# Side-chain replacements in a minibinder against a Clostridium botulinum MSP domain-containing protein

The target is an MSP domain-containing protein from Clostridium botulinum.

Target sequence: MLTNVKCCCIKTMCPICAWGGNNLDPNPQLYLQITNSTNASIYFIIQYSLVKGTVTKKSPTFGYNKTERLIIPPRAQNVCYNVLTTSTIHSMLICHDSLLTPSRVCLRVIQTPDGLTCVPMMC

Starting minibinder sequence: HIIILPRGRHRNLKAFKELNRVASELSEEEVEELIRFIEERAREVKGENEVSLLTEDGKPIKEAPGEVVVEFLKRKGKLPESFELV

Co-folded model of the target and the binder:
Amino acid sequence: MLTNVKCCCIKTMCPICAWGGNNLDPNPQLYLQITNSTNASIYFIIQYSLVKGTVTKKSPTFGYNKTERLIIPPRAQNVCYNVLTTSTIHSMLICHDSLLTPSRVCLRVIQTPDGLTCVPMMC
Amino acid sequence: HIIILPRGRHRNLKAFKELNRVASELSEEEVEELIRFIEERAREVKGENEVSLLTEDGKPIKEAPGEVVVEFLKRKGKLPESFELV
Repeated sequence: MLTNVKCCCIKTMCPICAWGGNNLDPNPQLYLQITNSTNASIYFIIQYSLVKGTVTKKSPTFGYNKTERLIIPPRAQNVCYNVLTTSTIHSMLICHDSLLTPSRVCLRVIQTPDGLTCVPMMC
Repeated sequence: HIIILPRGRHRNLKAFKELNRVASELSEEEVEELIRFIEERAREVKGENEVSLLTEDGKPIKEAPGEVVVEFLKRKGKLPESFELV
């Protein structure tokens, strides 16, 4: 049946009673986070526009089973990201996308028969 | 070395991989020529397929229509005339 009716009055189960959760944070942290599940060395770059101009941020290079995160300001516009490997003589593009709105994006880089690719994952 | 990244949503990642392979072979002098070519041509050609040129360290150098960058590389004999970015 329904869960407990008194749960609406319990802070963890009712939207009104769930004050202080991340979903109710007036300034939620938005970011691109990438976990590397490959033996390749990778990094990623985000680019976005603010009133003052275009911003470019690059992650450190990171290896197997490491995770990196870059913060996306909530007022950023035209946000895009590119994930690259440095395991060759030159940087090689793994994946790219643009975001309709600044958001929280979590990806995992995996090895497939067709090469390296990015897949969504839980944040 | 420079890297060339799409600024907007782009579906032809294979083309960008090849573009970056070619870009990695450019000398410093050729990169300077490219930047000058962009500055001369981009005033007349503002396309929707903007690309960003960066150092390998991720520092921005220039933004340009991708078609302008491809044209330069074709003129230098680095890309076949049949190459398409999109």

Nothing here rests on measurement; all structures and outcomes are predicted.

## Trial 1: L5W+R7H+G8A+R21K

In the starting design, the first parent, L5 on the binder's first strand rests against target I45, N82 and L84. Binder R7 contacts target Q47 and C80 and hydrogen-bonds to the N78 backbone, loop residue G8 makes a backbone hydrogen bond to target H96, and R21 in the first helix meets target H90.

Relative to the parent, L5W+R7H+G8A+R21K greatly weakens the predicted association. No reliable bound arrangement emerges, so the damage cannot be traced to a particular contact.

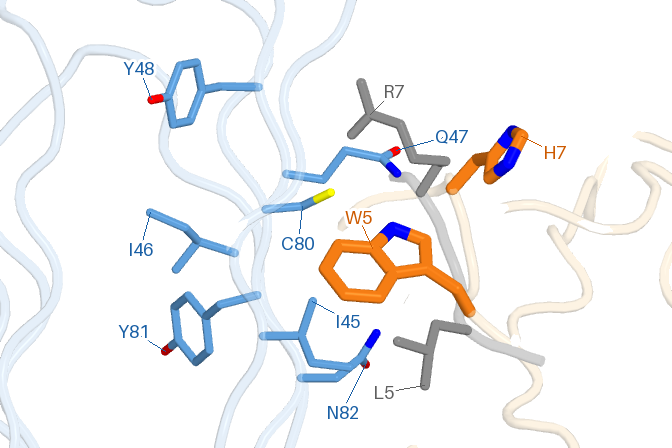
L5W and R7H near target I45, Q47, C80 and N82, with old side chains gray, new ones orange and target residues blue. The close-ups each come from a single predicted structure, whose polar contacts are dashed; the discussion ignores those that don't recur across predictions.

## Trial 2: L5N+P6A+K46E+D57N

Binder L5 covers target I45, N82 and L84, and its neighbor P6 lies against target N82 and H96. In the binder's loops, K46 has no persistent partner and D57 grazes target K58.

The computed result is weaker binding. N5 keeps only target N82, while A6 retains target H96 and forms a backbone hydrogen bond to N82. Binder G8 loses its hydrogen bond. Placing a polar amide over hydrophobic side chains plausibly contributes to the decline.

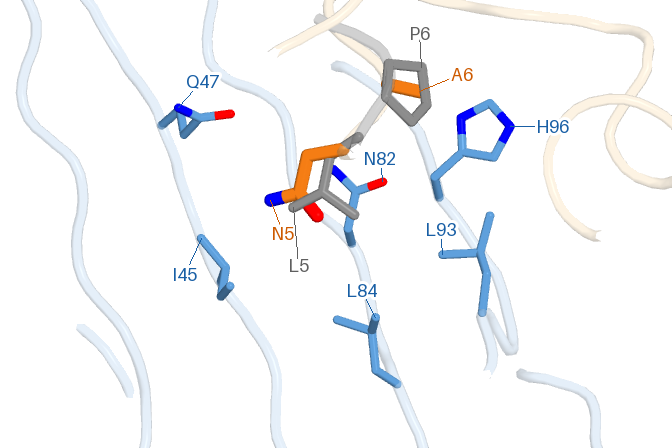
L5N and P6A beside target I45, N82, L84 and H96.

## Trial 3: L5S+R7Q+R9L+N20K

Along with the strand contacts L5 and R7, this trial replaces binder R9, a loop residue with a salt bridge to target D97 and a backbone hydrogen bond to S98. Binder N20, in the first helix, only brushes target S91.

The resulting binder should bind far less avidly than the parent. It cannot be placed on the target with confidence. Serine offers little nonpolar surface and leucine cannot form a salt bridge, so both may be costly.

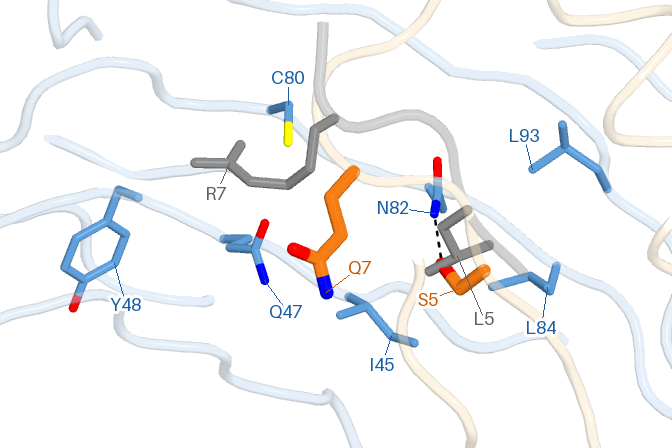
L5S and R7Q with target I45, Q47, C80 and N82.

## Trial 4: L5S+N20S+V45G+S52V

Binder L5 sits on target I45, N82 and L84, and N20 skims target S91. S52, on the binder's second strand, hydrogen-bonds to target Q47, whereas loop residue V45 makes no lasting contact.

These replacements are expected to weaken the complex greatly. S5 hydrogen-bonds to target N82 but gives up leucine's packing, V52 loses target Q47, and S20 just reaches target L93. The new hydrogen bond apparently cannot repay these losses.

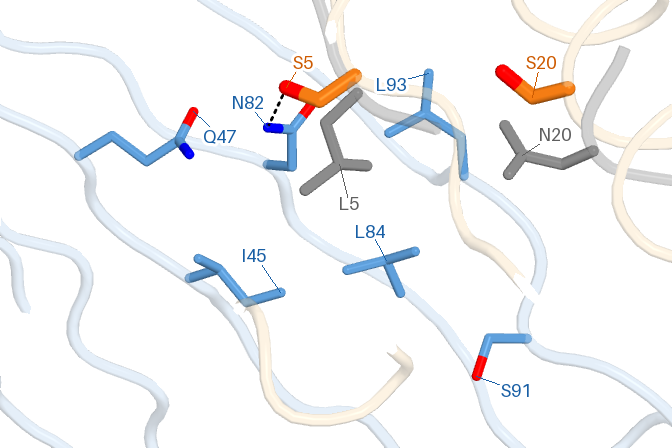
L5S and N20S with target I45, N82, S91 and L93.

## Trial 5: P6F+G8R+S24A+E56D

Binder P6 lies against target N82 and H96, and G8 bonds to H96 through the backbone. The binder's helical S24 meets target H90, and its loop residue E56 grazes target Y43 and K58.

Evaluated together, these replacements give a predicted binder much looser than the parent. F6 and R8 make only glancing contacts, while A24 and D56 keep their predecessors' partners. Bulky side chains may prevent the end of the strand from settling beside target H96.

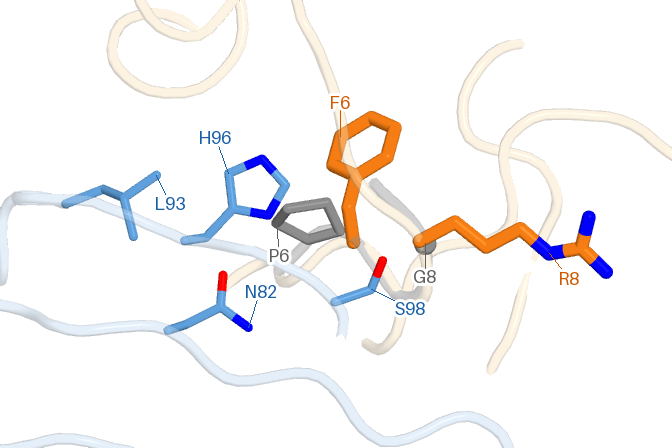
P6F and G8R near target N82, L93, H96 and S98.

## Trial 6: R9G+S24T+S52T+E63D

Binder R9 pairs with target D97, S24 touches target H90, and S52 hydrogen-bonds to target Q47. E63, on the binder's third strand, skims target T54.

Compared with the parent, the modelled association weakens. T52 preserves the hydrogen bond, but T24 and D63 have no stable partners, and G9 merely brushes target S98. Loss of the salt bridge is a likely cause, although it is not tested alone.

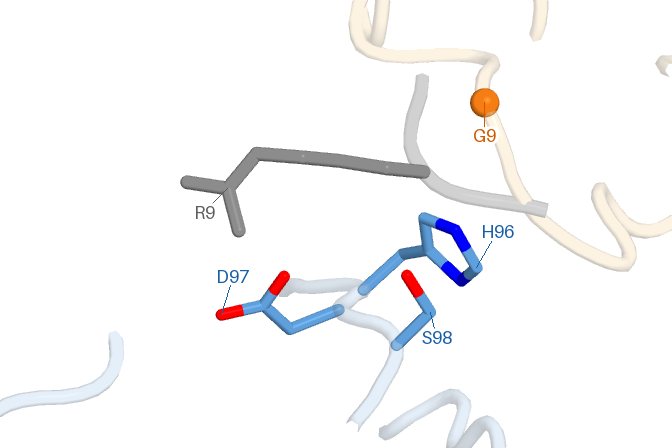
R9G beside target H96, D97 and S98.

## Trial 7: L5F+V31I+N49H

Binder L5 contacts target I45, N82 and L84. Neither V31, in the binder's second helix, nor its loop residue N49 engages the target consistently.

The computation gives weaker binding for L5F+V31I+N49H. Yet F5 spreads across target I45, Q47, C80, Y81 and N82, and binder I3 gains target Y43. I31 and H49 remain outside the interface. Although target L84 is no longer covered by position 5, the contacts do not readily explain the decline.

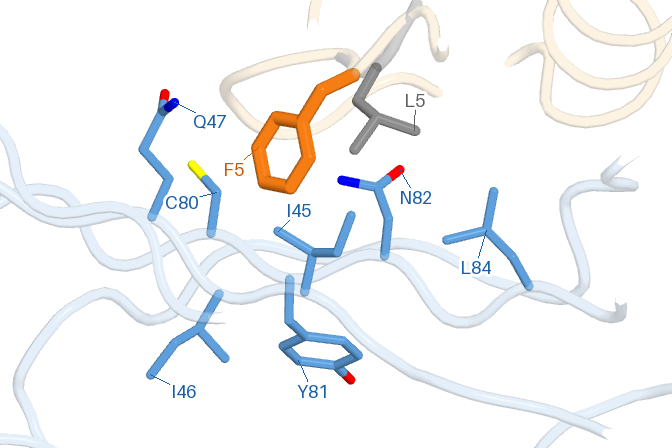
L5F among target I45, Q47, C80, Y81 and N82.

## Trial 8: I3M+G8W+L13F+S24E

Binder I3, early in the first strand, lightly touches target Y43, L84 and S91, and G8 bonds to target H96. From the binder's first helix, L13 rests on target L93 and C95, and S24 on target H90.

This variant should bind less avidly than the parent. M3 meets target M92, W8 keeps the backbone bond, F13 spans target L93 through H96, and E24 grazes target M92. Binder L5 loses target I45, suggesting that the added bulk shifts the strand.

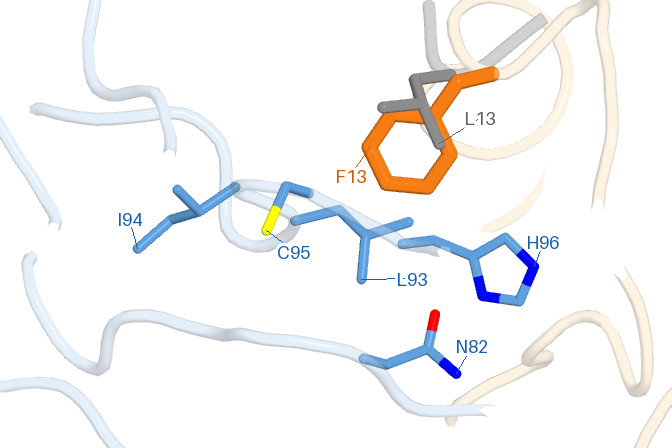
L13F against target L93, I94, C95 and H96.

## Trial 9: L5F+P6V+N20S

The parent is still the starting design, with L5 on target I45, N82 and L84, P6 on target N82 and H96, and N20 just reaching target S91.

L5F+P6V+N20S is expected to strengthen the complex, and it becomes the new parent. F5 covers target I45, Q47, C80, Y81 and N82, while V6 keeps target H96 and adds a backbone hydrogen bond to N82. S20 brushes target L93. Binder I3 gains target Y43 and I45, although binder R7, G8 and S24 each give up contact.

Unlike proline, valine has a backbone NH to donate, which may help seat the strand and its aromatic ring. Both F5 (trial 7) and this hydrogen bond (trial 2) also occur in poorer designs, so the credit belongs to the combination.

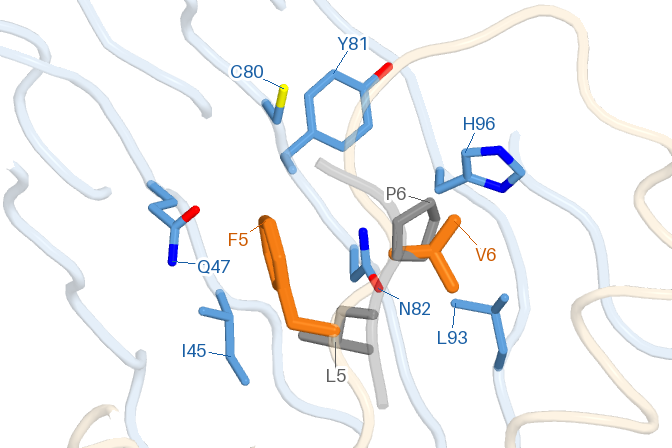
L5F and P6V with target I45, Q47, Y81, N82 and H96.

## Trial 10: F5W+L13R+S24D+P60V

In the new parent, F5 occupies the target patch around I45 and Y81, and loop residue P60 rests on target T56. Binder L13 lightly touches target L93 through H96, and S24 skims target H90 and S91.

On evaluation, the variant is predicted to be a far looser binder than the parent. No dependable complex is obtained, as with tryptophan in trial 1. The indole may be too large, and arginine may suit the surface around target L93 poorly.

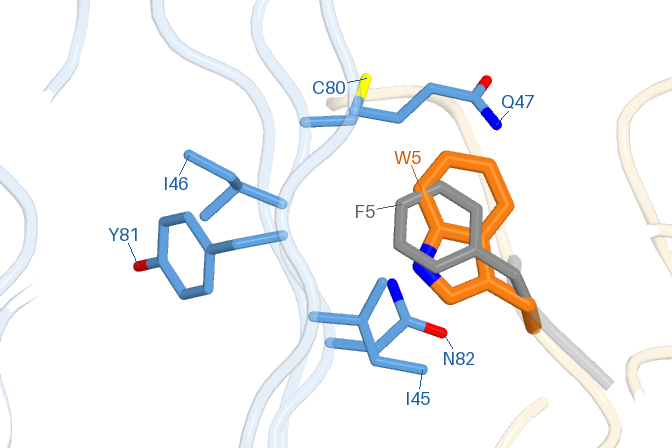
F5W beside target I45, Q47, C80, Y81 and N82.

## Trial 11: F5L+F16M+E25K+G58Y

Binder F5, spanning target I45, Q47 and C80 through N82, reverts to leucine. In the binder's first helix, F16 grazes target L93 and E25 meets target H90, while loop residue G58 brushes target T56 and K58.

Relative to the parent, these replacements sharply weaken the predicted association. L5 misses target C80 and Y81, whereas M16 and K25 change little. Y58 settles on target Y43, I45 and K58 as binder I3 loses Y43 and I45. The tyrosine may displace I3, compounding the loss of the ring.

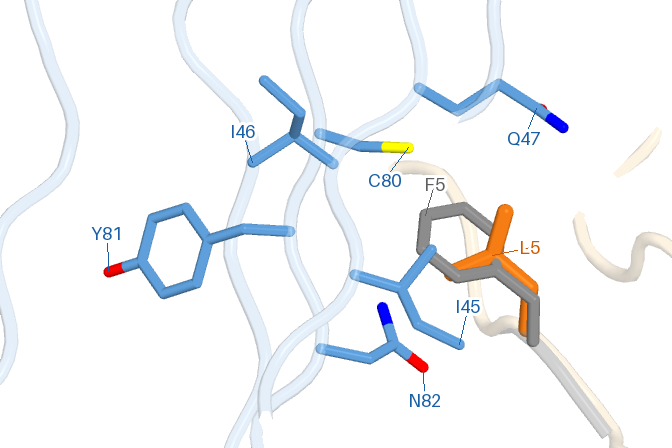
F5L with target I45, Q47, C80, Y81 and N82.

## Trial 12: F5Y+R9E+E25S

Binder F5 covers the patch around target I45 and Y81, R9 forms the salt bridge to target D97, and E25 lies against target H90.

Much weaker binding is computed for F5Y+R9E+E25S. Y5 hydrogen-bonds to the backbone of target Q47 and C80 but loses Y81, E9 makes only fleeting contacts, and S25 disengages. Glutamate probably turns attraction to target D97 into repulsion, so tyrosine's own effect remains uncertain.

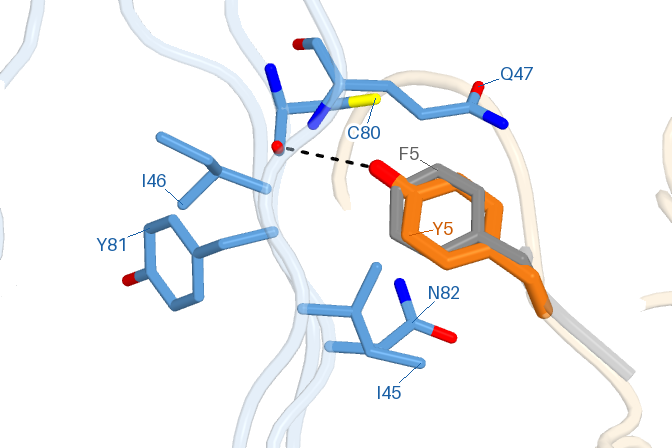
F5Y near target I45, Q47, C80 and Y81.

## Trial 13: I4L+V31I+I35L+F83L

Binder I4, on the first strand, only grazes target N82. The binder's V31 and I35, in the second helix, and F83, in a loop, have no sustained contact with the target.

The binder with I4L+V31I+I35L+F83L should bind more avidly than the parent, and all these replacements are carried forward. L4 still just brushes target N82 and the others stay out of the interface, so the contacts do not explain the gain. Improved packing within the binder is one possibility.

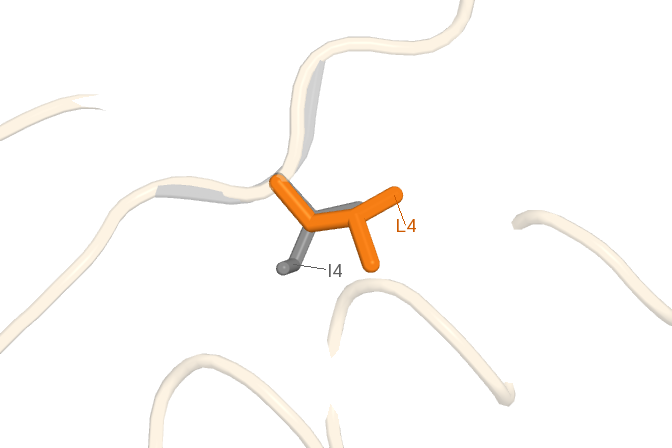
I4L, with no target residue near enough to be drawn.

## Trial 14: L4Y+L13I+E56Q

In the updated parent, L4 skims target N82, L13 rests on target L93, and E56 grazes target K58.

This combination is expected to weaken the complex substantially. Y4 and Q56 remain marginal, but I13 meets target H96 instead of L93. Binder H10 loses its backbone hydrogen bond to target H96, and P60 leaves target T56. New contacts from binder K17, R21 and S24 suggest that the helix shifts at the expense of those loops.

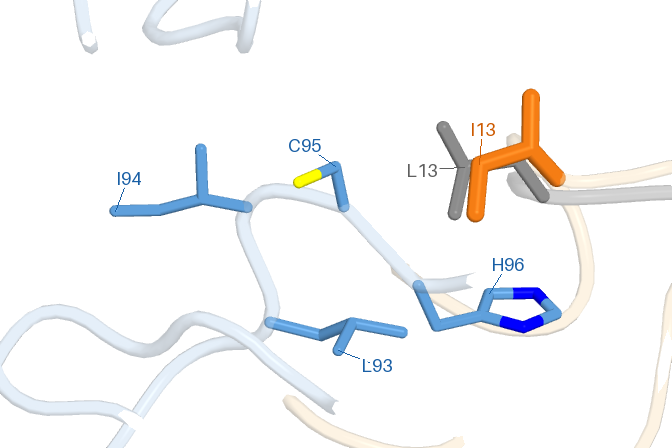
L13I beside target L93, I94, C95 and H96.

## Trial 15: I3A+F5S+V6A

These replacements all fall on the binder's first strand. I3 contacts target Y43 and I45, F5 covers the adjoining patch, and V6 engages target N82 and H96.

The evaluation predicts a much looser binder than the parent, with no well-defined binding mode. Each replacement removes nonpolar surface, which probably leaves the strand too little to bury against the target.

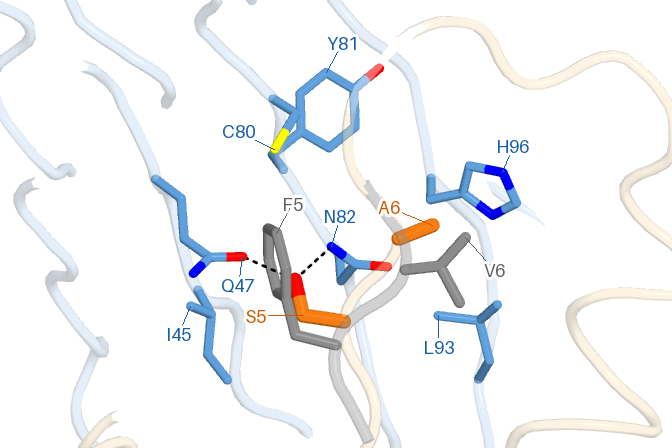
F5S and V6A with target I45, Y81, N82 and H96.

## Trial 16: L4V+S20L+L54W

Binder L4 brushes target N82, and S20 lightly touches target L84 and L93. L54, on the binder's second strand, lies against target I45 and T56.

Against the parent, L4V+S20L+L54W greatly weakens the modelled association, and no trustworthy placement is found. Larger side chains at positions 20 and 54 may crowd the interface, but their effects cannot be separated.

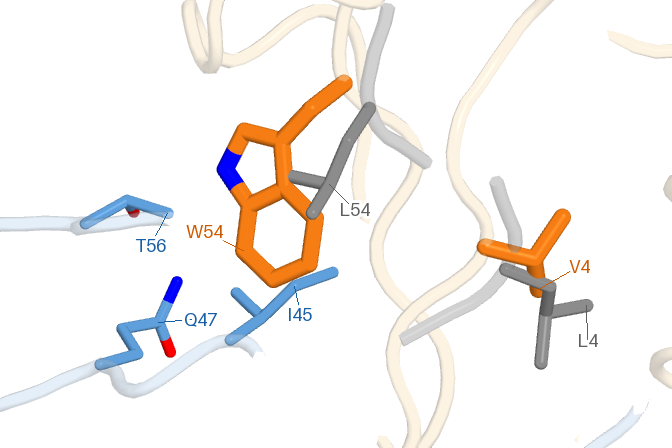
L54W and L4V, shown with target I45, Q47 and T56.

## Trial 17: V6S+H10Y+P60L

Binder V6 bonds to target N82 and touches H96. Among the binder's loop residues, H10 lies against target H96 and makes a backbone hydrogen bond to it, and P60 rests on target T56.

The computed outcome is far weaker binding. S6 keeps valine's contacts and adds a hydrogen bond to target H96, but Y10 scarcely reaches that histidine and L60 disengages. The lost loop contacts may outweigh the added bond.

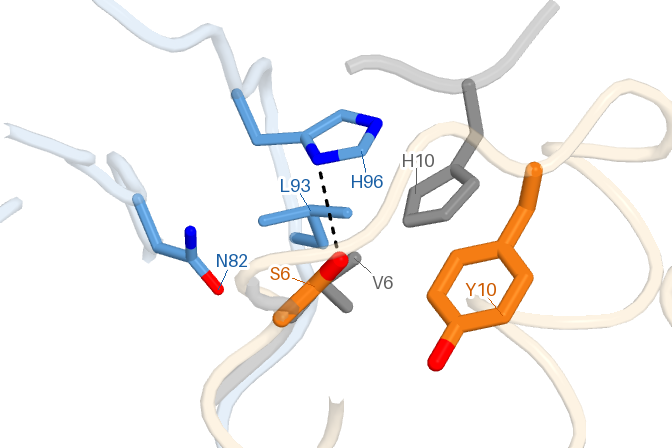
V6S and H10Y near target N82, L93 and H96.

## Trial 18: L13F+L54G+D57F

Binder L13 contacts target L93, L54 covers target I45 and T56, and D57 skims target K58.

With these replacements, the binder should bind much less avidly than the parent. Its position on the target becomes uncertain. Glycine removes the side chain at position 54 and generally destabilizes strands, making it a plausible contributor, though either phenylalanine may also interfere.

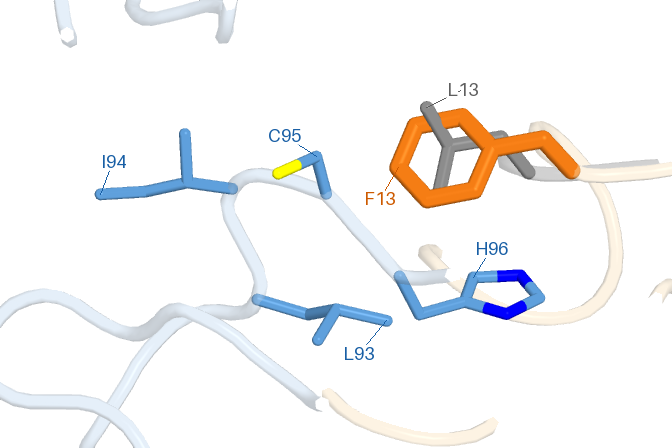
L13F with target L93, I94, C95 and H96.

## Trial 19: F5Q+R7K+R21M+E63L

Binder F5 spans target I45, Q47 and C80 through N82. In this parent, R7 only grazes target Q47 and C80, E63 brushes target Q47, and R21 has no regular partner.

F5Q+R7K+R21M+E63L is expected to weaken the complex greatly. Q5 hydrogen-bonds to the backbone of target I45 and retains the ring's partners except Y81. K7 meets target C80 and M21 target H90, but L63 makes no stable contact and binder H10 loses its bond to target H96. A flexible polar amide is probably a poor substitute for a buried ring, even with similar neighbors.

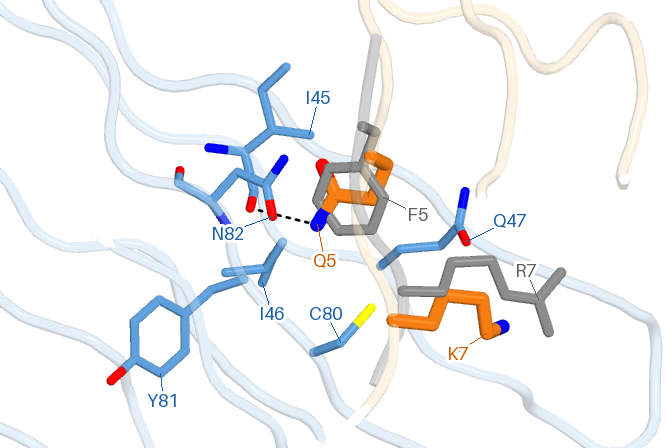
F5Q and R7K beside target I45, Q47, C80, Y81 and N82.

## The final design and what the predictions favor

The best design is that of trial 13, which carries I4L+L5F+P6V+N20S+V31I+I35L+F83L and is predicted to bind far more tightly than the starting design.

Final sequence: HIILFVRGRHRNLKAFKELSRVASELSEEEIEELLRFIEERAREVKGENEVSLLTEDGKPIKEAPGEVVVEFLKRKGKLPESLELV

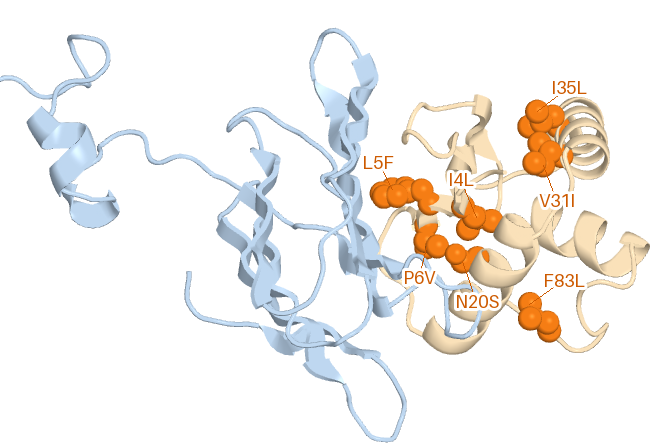
The final complex, with the target pale blue, the binder pale orange and side chains that differ from the start as orange spheres.

The confidently modelled interface centers on the binder's first strand. Because replacements always come in groups, preferences at single positions are inferences. The predictions favor isoleucine at position 3 against target Y43 and I45, and phenylalanine at position 5 across target I45, Q47, C80, Y81 and N82. That ring succeeds alongside valine at position 6, which offers a backbone hydrogen bond to target N82 and a compact nonpolar side chain to H96.

Around the strand, the predictions favor a positive charge at binder position 9 for target D97, and histidine at position 10 for target H96. Binder L13 and K17 cover target L93, with K17 also reaching I94. A medium-sized hydrophobic residue, binder L54, covers target I45 and T56, and binder P60 also rests on T56. Conservative hydrophobic replacements outside the main contacts can help as well.

The predictions disfavor designs with tryptophan or a small or flexible polar residue at position 5, a neutral or acidic residue at position 9, or a much larger or smaller residue at position 54. Designs that replace binder G8, L13 or P60 also fare worse, and extra hydrogen bonds or bulk are best avoided where they cost existing nonpolar packing.